# Design review: a minibinder for a PqqD family protein

The target is a PqqD family protein from an Alphaproteobacteria bacterium.

Target sequence: MALLRRNPDMTVTTLEDGTFVVDPSTQAIFYLDTLAGGVWTALAEPMSAADLEALLLDAFPDRPRDTIIADLTALLRSMTERGLLLTSSD

Starting binder: MKSALEKFREFAKEQAKEFDNEEDKDLFMEILESAYKAFTSGKENIYEFNLSNFSEEAKEFWKNKPLEEKLLILAKVIKEYLKQ

Computed backbone of the complex, before any changes:
């Protein structure tokens, strides 16, 4: 698993309180909180999980590193399982 | 003391007052309650709302709404949920 990217079939809308992603094939609507919305935004270009980890560690230097890594790992798994993110070899 | 669901139902009734007829109010209430249940089923960074448990009438009511309107409705539900 080298790179993660947005599923290009999804439609995104950002509102004041968060990001909504719509899957037109299932009619599902996903609400992404601040962290998930930020990851979605960062993936405007494909990135590895390690790149995303480095980005978050830099953005939140006052937070425990192990907590950031665990939360990101769980989030990326969830986003991939829901079809929001796709994986590819670079 | 009222449960979180009872408080949400009161909120939903206030939101439904904008509709002119009882059938539309009932369909709107069904949609809001379904969204609330979807959002309370997990404490995650991602909340999923889908049509899987809607009556056929509620599915049609929802599908006939413009996407922008759908998202504004869900944003109100999320805002109310986060107040709890």
């Amino acid at each position: 698993m080298a790179l993660l990217r947005r599923n290009p079939d999804m439609t995104v809308t950002t509102l004041e309180d968060g990001t909504f992603v719509v899957d037109p094939s299932t009619q599902a609507i996903f609400y992404l909180d601040t962290l998930a919305g930020g990851v979605w935004t960062a993936l405007a270009e494909p990135m590895s999980a390690a790149d995303l980890e480095a980005l978050l560690l830099d953005a939140f230097p006052d937070r425990p590193r192990d907590t950031i890594i665990a939360d990101l790992t769980a989030l990326l798994r969830s986003m991939t399982e829901r079809g929001l993110l796709l994986t590819s070899s670079d | 003391m009222k449960s979180a669901l009872e408080k949400f139902r009161e909120f939903a009734k206030e939101q439904a007052k904008e509709f002119d007829n009882e059938e539309d109010k009932d369909l709107f209430m069904e949609i809001l309650e379904s969204a609330y249940k979807a959002f309370t089923s997990g404490k995650e960074n991602i909340y999923e709302f889908n049509l899987s448990n809607f009556s056929e009438e509620a599915k049609e009511f929802w599908k006939n709404k413009p996407l922008e309107e759908k998202l504004l409705i869900l944003a109100k539900v999320i805002k109310e949920y986060l107040k709890q």

Every structure and effect described here comes from computational prediction, not from measurement.

## Round 1: Y47→K

Y47→K is predicted to improve binding to the target. Position 47 lies in the binder's strand, which pairs with a strand of the target. Lysine, like tyrosine, hydrogen-bonds backbone to backbone with target Y31 and rests against its side chain, while binder I46 loses contact with target L84. These contacts do not explain the gain. K47 is carried forward.

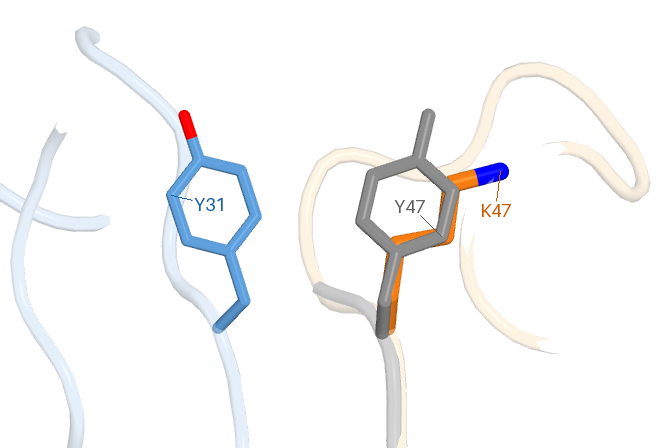
Y47→K beside target Y31, with the old side chain gray, the new one orange and target residues blue. Dashes in these pictures mark polar contacts in a single prediction; the discussion ignores those that don't recur across predictions.

## Round 2: K47→N + L67→F + I78→V

This variant is predicted to engage the target far less strongly than the best design so far. N47 keeps the backbone bond to target Y31 but no longer lies against its ring. In the binder's fourth helix, F67 reaches target T11 as well as V22, and V78 still meets target F20 and Y31. Binder L71, however, loses target T13, F20 and I29, suggesting that the helix sits less snugly.

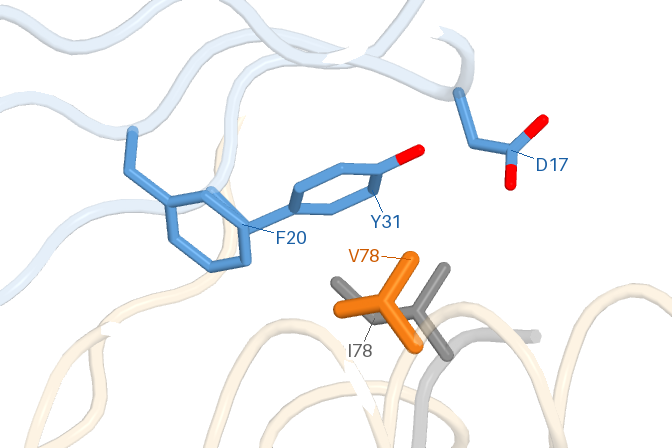
I78→V with target D17, F20 and Y31.

## Round 3: L74→A

The L74→A variant seems, in the prediction, to bind less strongly than the best design so far. Alanine, in the fourth helix, still touches target F20 and I29, but neighboring binder L71 loses target I29. A methyl group probably fills this hydrophobic patch less well than leucine does.

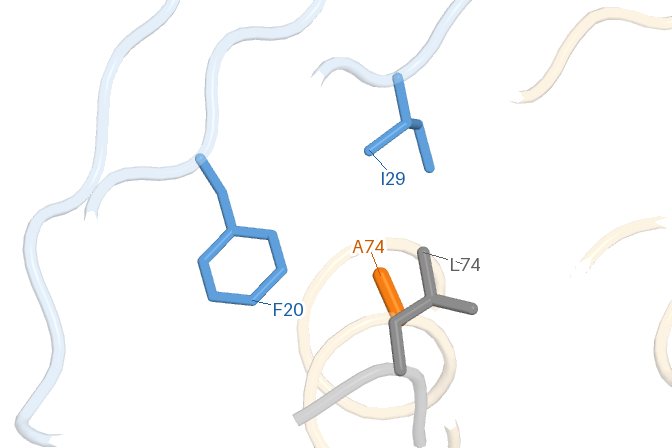
L74→A with target F20 and I29.

## Round 4: N45→Y + K79→Y

Between this variant and the best design so far, the better predicted binder is the existing design, by a wide margin. In the loop before the binder's strand, Y45 keeps the backbone bond to target D33 but trades asparagine's additional hydrogen bond there for one to target D71. In the fourth helix, Y79 loses lysine's contact with target D17. Weaker ties to either aspartate could be responsible.

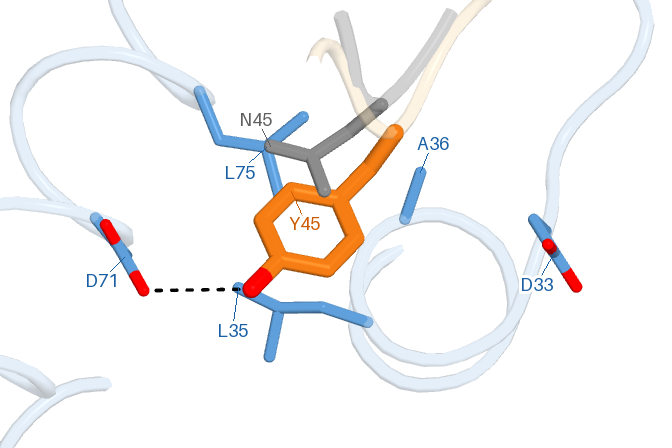
N45→Y with target D33, L35, A36, D71 and L75.

## Round 5: K47→G + A75→P

Together, these mutations are predicted to impair binding severely. G47 retains only the backbone bond to target Y31. P75 touches target L15 and F20, but binder L71 loses target F20 and I29. Glycine tends to loosen strands and proline interrupts helical hydrogen bonding, so either may unsettle the binding surface.

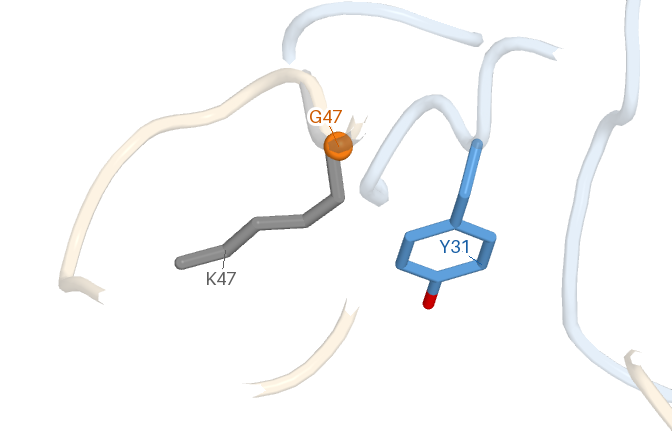
K47→G with target Y31.

## Round 6: I46→H + K47→R + F49→L

This variant is expected to engage the target far more weakly than the best design so far. No reliable binding arrangement emerges, so its contacts cannot be read. All the mutations fall in the binder's strand, where I46 had nestled among target F30, L32, L75, M79 and R82, and F49 had paired with the backbone of target I29. Polar histidine may suit that largely hydrophobic pocket poorly.

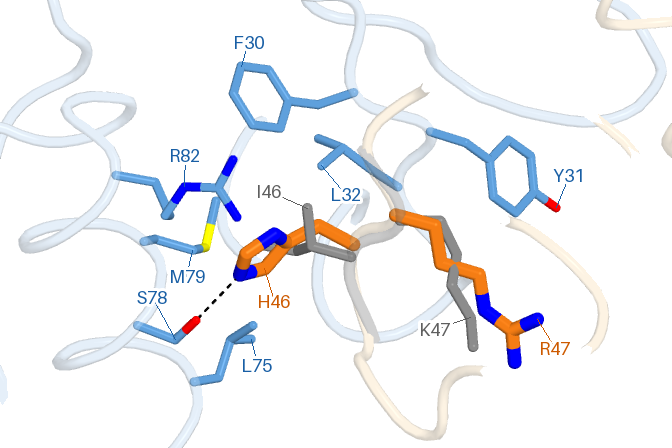
I46→H + K47→R with target F30, Y31, L32, L75, S78, M79 and R82.

## Round 7: I46→L + K47→A + L74→K

The modelled variant appears to bind far less strongly than the best design so far. The binder shifts, and L46 keeps target F30 and L32 but exchanges L75, M79 and R82 for S78 and L84. A47 holds only the backbone bond to target Y31. K74 leaves target F20 and merely grazes V22 and I29, consistent with that patch preferring a large nonpolar residue.

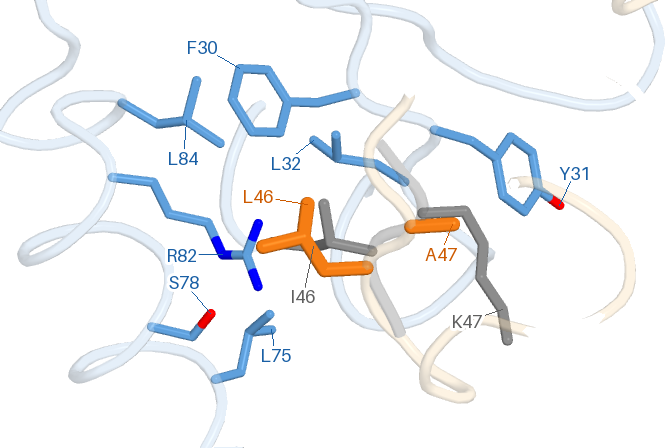
I46→L + K47→A with target F30, Y31, L32, L75, S78, R82 and L84.

## Round 8: N45→S + K70→Q

Of this variant and the best design so far, the variant is the better predicted binder. S45 preserves asparagine's hydrogen bonding to target D33 while giving up its packing against target D33 and L75. In the fourth helix, Q70 only brushes target I29, much as lysine did. A small polar residue seems sufficient at 45, though the contacts offer no clear reason for the gain. Both mutations are carried forward.

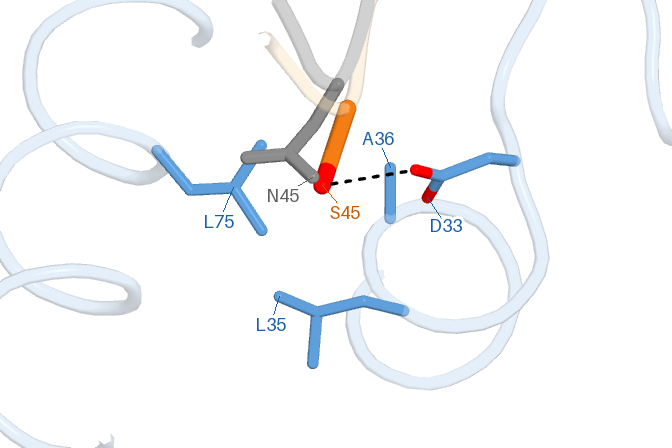
N45→S with target D33, L35, A36 and L75.

## Round 9: I46→E + K47→Y + N50→S

This combination is predicted to weaken binding greatly. The binder adopts a different position, with none of the new residues in stable contact. Its hold on the target pocket, the backbone bond to target Y31 and the contact of loop residue 50 with target A28 all disappear. Burying a charged glutamate in that pocket is probably costly.

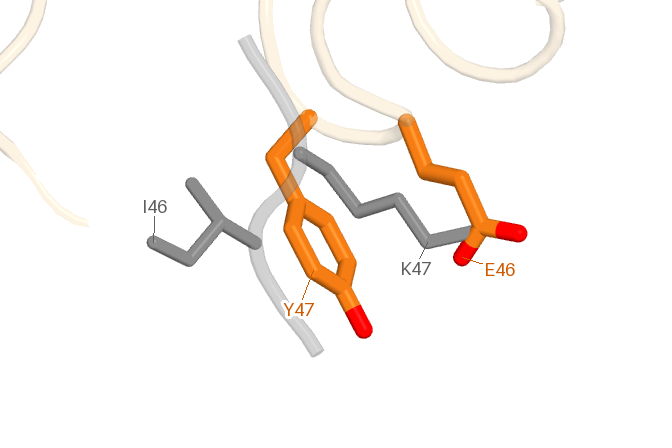
I46→E + K47→Y, with the old binder laid onto the new pose and no target residue near enough to draw.

## Round 10: S45→F + I46→T + E48→R

This variant is computed to engage the target far less strongly than the best design so far. The binder again docks differently, and neither F45 nor T46 keeps a lasting contact. Binder E48 had formed a salt bridge with target R82, whereas R48 only skims target T26, Q27, I29 and F30. Charge repulsion and a more polar residue at 46 may both contribute.

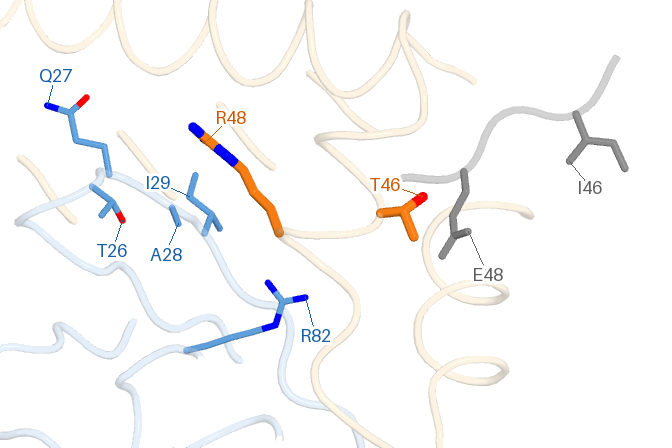
I46→T + E48→R with target T26, Q27, A28, I29 and R82, the old binder laid onto the new pose.

## Round 11: K47→I + Q70→W + L82→Q

The prediction suggests that this variant binds much more weakly than the best design so far. I47 lies against target Y31, which lysine by now no longer does. In the fourth helix, W70 and Q82 lose their predecessors' faint contacts with target I29 and D17, respectively. Such small changes do not account for the drop.

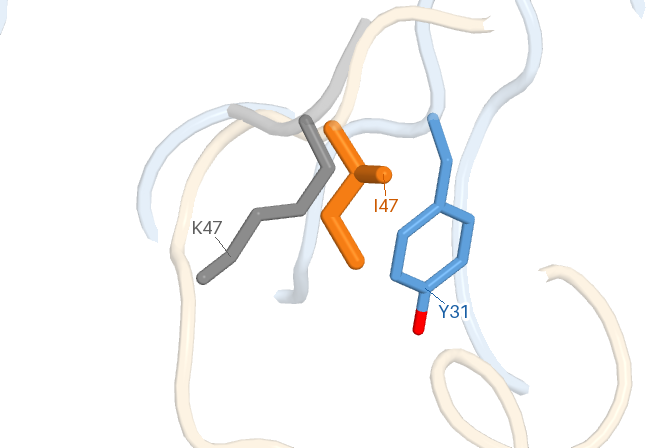
K47→I with target Y31.

## Round 12: I46→V + L71→I + L82→K

Compared with the best design so far, this variant is the better predicted binder. V46 keeps target F30 and L32 and touches R82, but no longer reaches L75 or M79. I71 retains target T13 and F20 while losing I29. Binder K82 hydrogen-bonds to target Y31 and the backbone of target D17, which leucine had scarcely reached. These polar links may outweigh the lost packing, though no mutation is tested alone. All are carried forward.

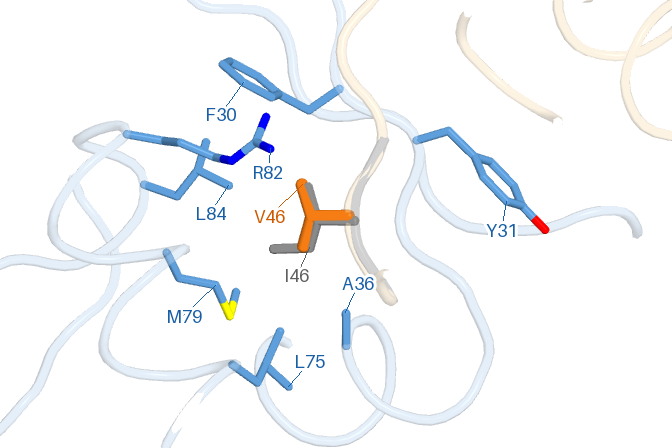
I46→V with target F30, Y31, A36, L75, M79, R82 and L84.

## Round 13: K47→Y

Restoring tyrosine with K47→Y is predicted to impair binding sharply. Y47 keeps the backbone bond and adds packing against target Y31, and binder I78 gains target F20. The contacts therefore do not explain the loss, but it agrees with round 1: lysine is favored over tyrosine here in both backgrounds.

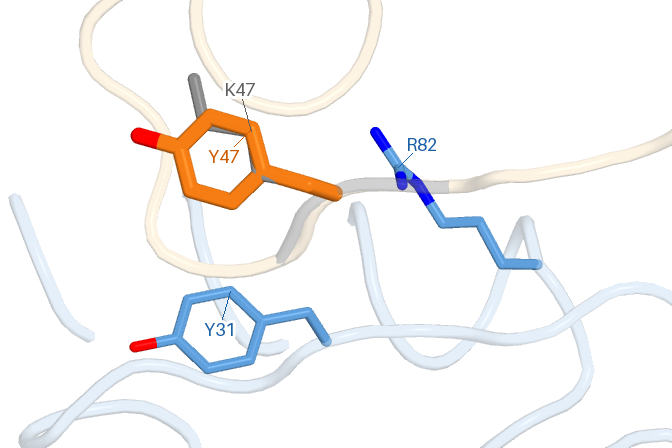
K47→Y with target Y31 and R82.

## Round 14: Q15→E + L67→E + Y81→I

This variant is predicted to engage the target more strongly than the best design so far. E67 stays against target V22 and adds a hydrogen bond to target T11, whose hydroxyl suits a carboxylate partner. Binder I78 gains target F20, while binder K82 loses its bond to target Y31. Binder positions 15 and 81, in the first and fourth helices, make no persistent contact before or after. The new bond may help, but indirect effects remain possible. All three mutations are carried forward.

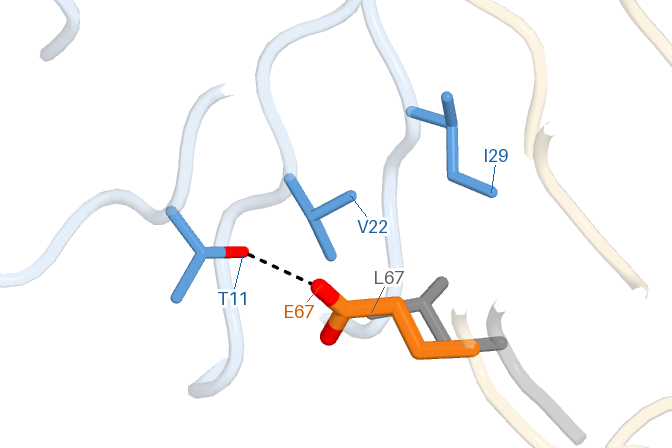
L67→E with target T11, V22 and I29.

## Round 15: K47→E + E48→T + E67→I

In the model, this variant seems to bind far less strongly than the best design so far. E47 reverses the charge while keeping the backbone bond to target Y31. T48 loses target A28 and reduces the salt bridge with target R82 to a hydrogen bond. I67 touches target V22 and I29 but cannot bond to T11. The altered charges and weaker polar pairing are plausible causes.

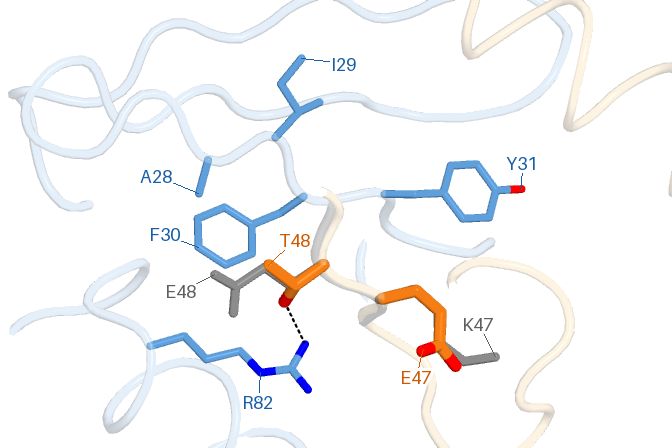
K47→E + E48→T with target A28, I29, F30, Y31 and R82.

## Round 16: K47→I + N50→V + Q70→Y

Of this variant and the best design so far, the existing design is by far the better predicted binder. I47 and Y70 add packing against target Y31 and I29, respectively. However, V50 has only a glancing contact with target A28, binder E48 loses that residue, and binder E67 loses its bond to target T11. The added hydrophobic contact apparently fails to compensate.

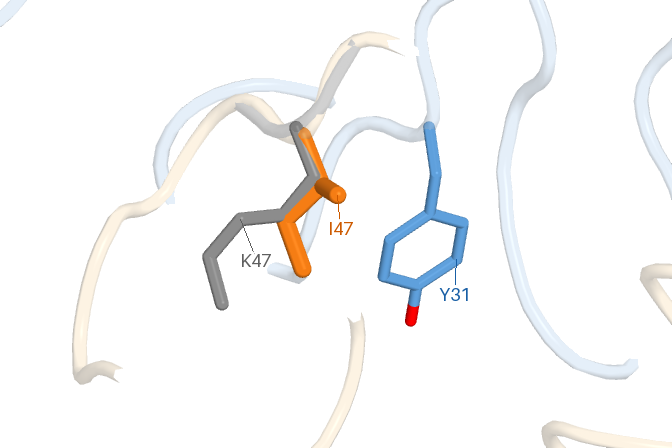
K47→I with target Y31.

## The final design and what the target wants

The best design overall comes from round 14 and carries Q15→E + N45→S + I46→V + Y47→K + L67→E + K70→Q + L71→I + Y81→I + L82→K. It is predicted to bind far better than the starting binder, with a confidently modelled interface.

Final binder: MKSALEKFREFAKEEAKEFDNEEDKDLFMEILESAYKAFTSGKESVKEFNLSNFSEEAKEFWKNKPEEEQILILAKVIKEIKKQ

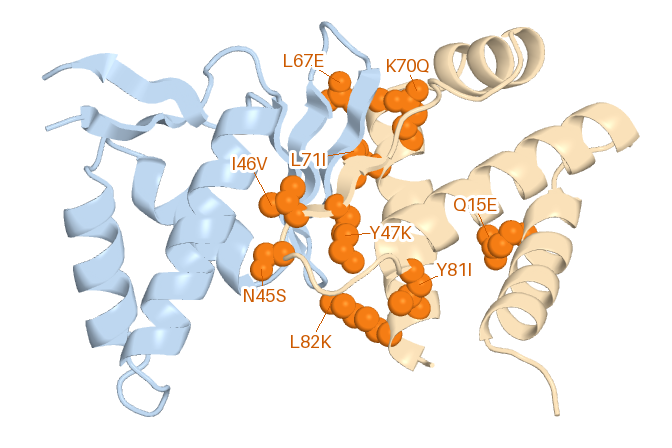
The final complex, with the target pale blue, the binder pale orange and side chains that differ from the start as orange spheres.

The predictions favor a binder strand and adjoining loop that pair backbone to backbone with target I29, Y31 and D33, through binder positions 49, 47 and 45. They favor a small polar residue at binder 45 for target D33, valine or isoleucine at 46 against target F30 and L32, and lysine at 47. Glutamates at binder 44 and 48 form salt bridges with target R82.

Along the fourth helix, the favored designs place nonpolar side chains at binder 71, 74, 75 and 78 around target F20, with a full-sized leucine at 74. Polar residues flank this patch: binder E67 bonds to target T11, and binder K82 forms a salt bridge with target D17.

The predictions argue most directly against tyrosine at binder 47 and alanine at 74. On weaker evidence from combined mutations, they also disfavor other replacements for K47, polar residues at 46, aromatics at 45 or 70, loss of the acid at 48, lysine at 74 and proline at 75.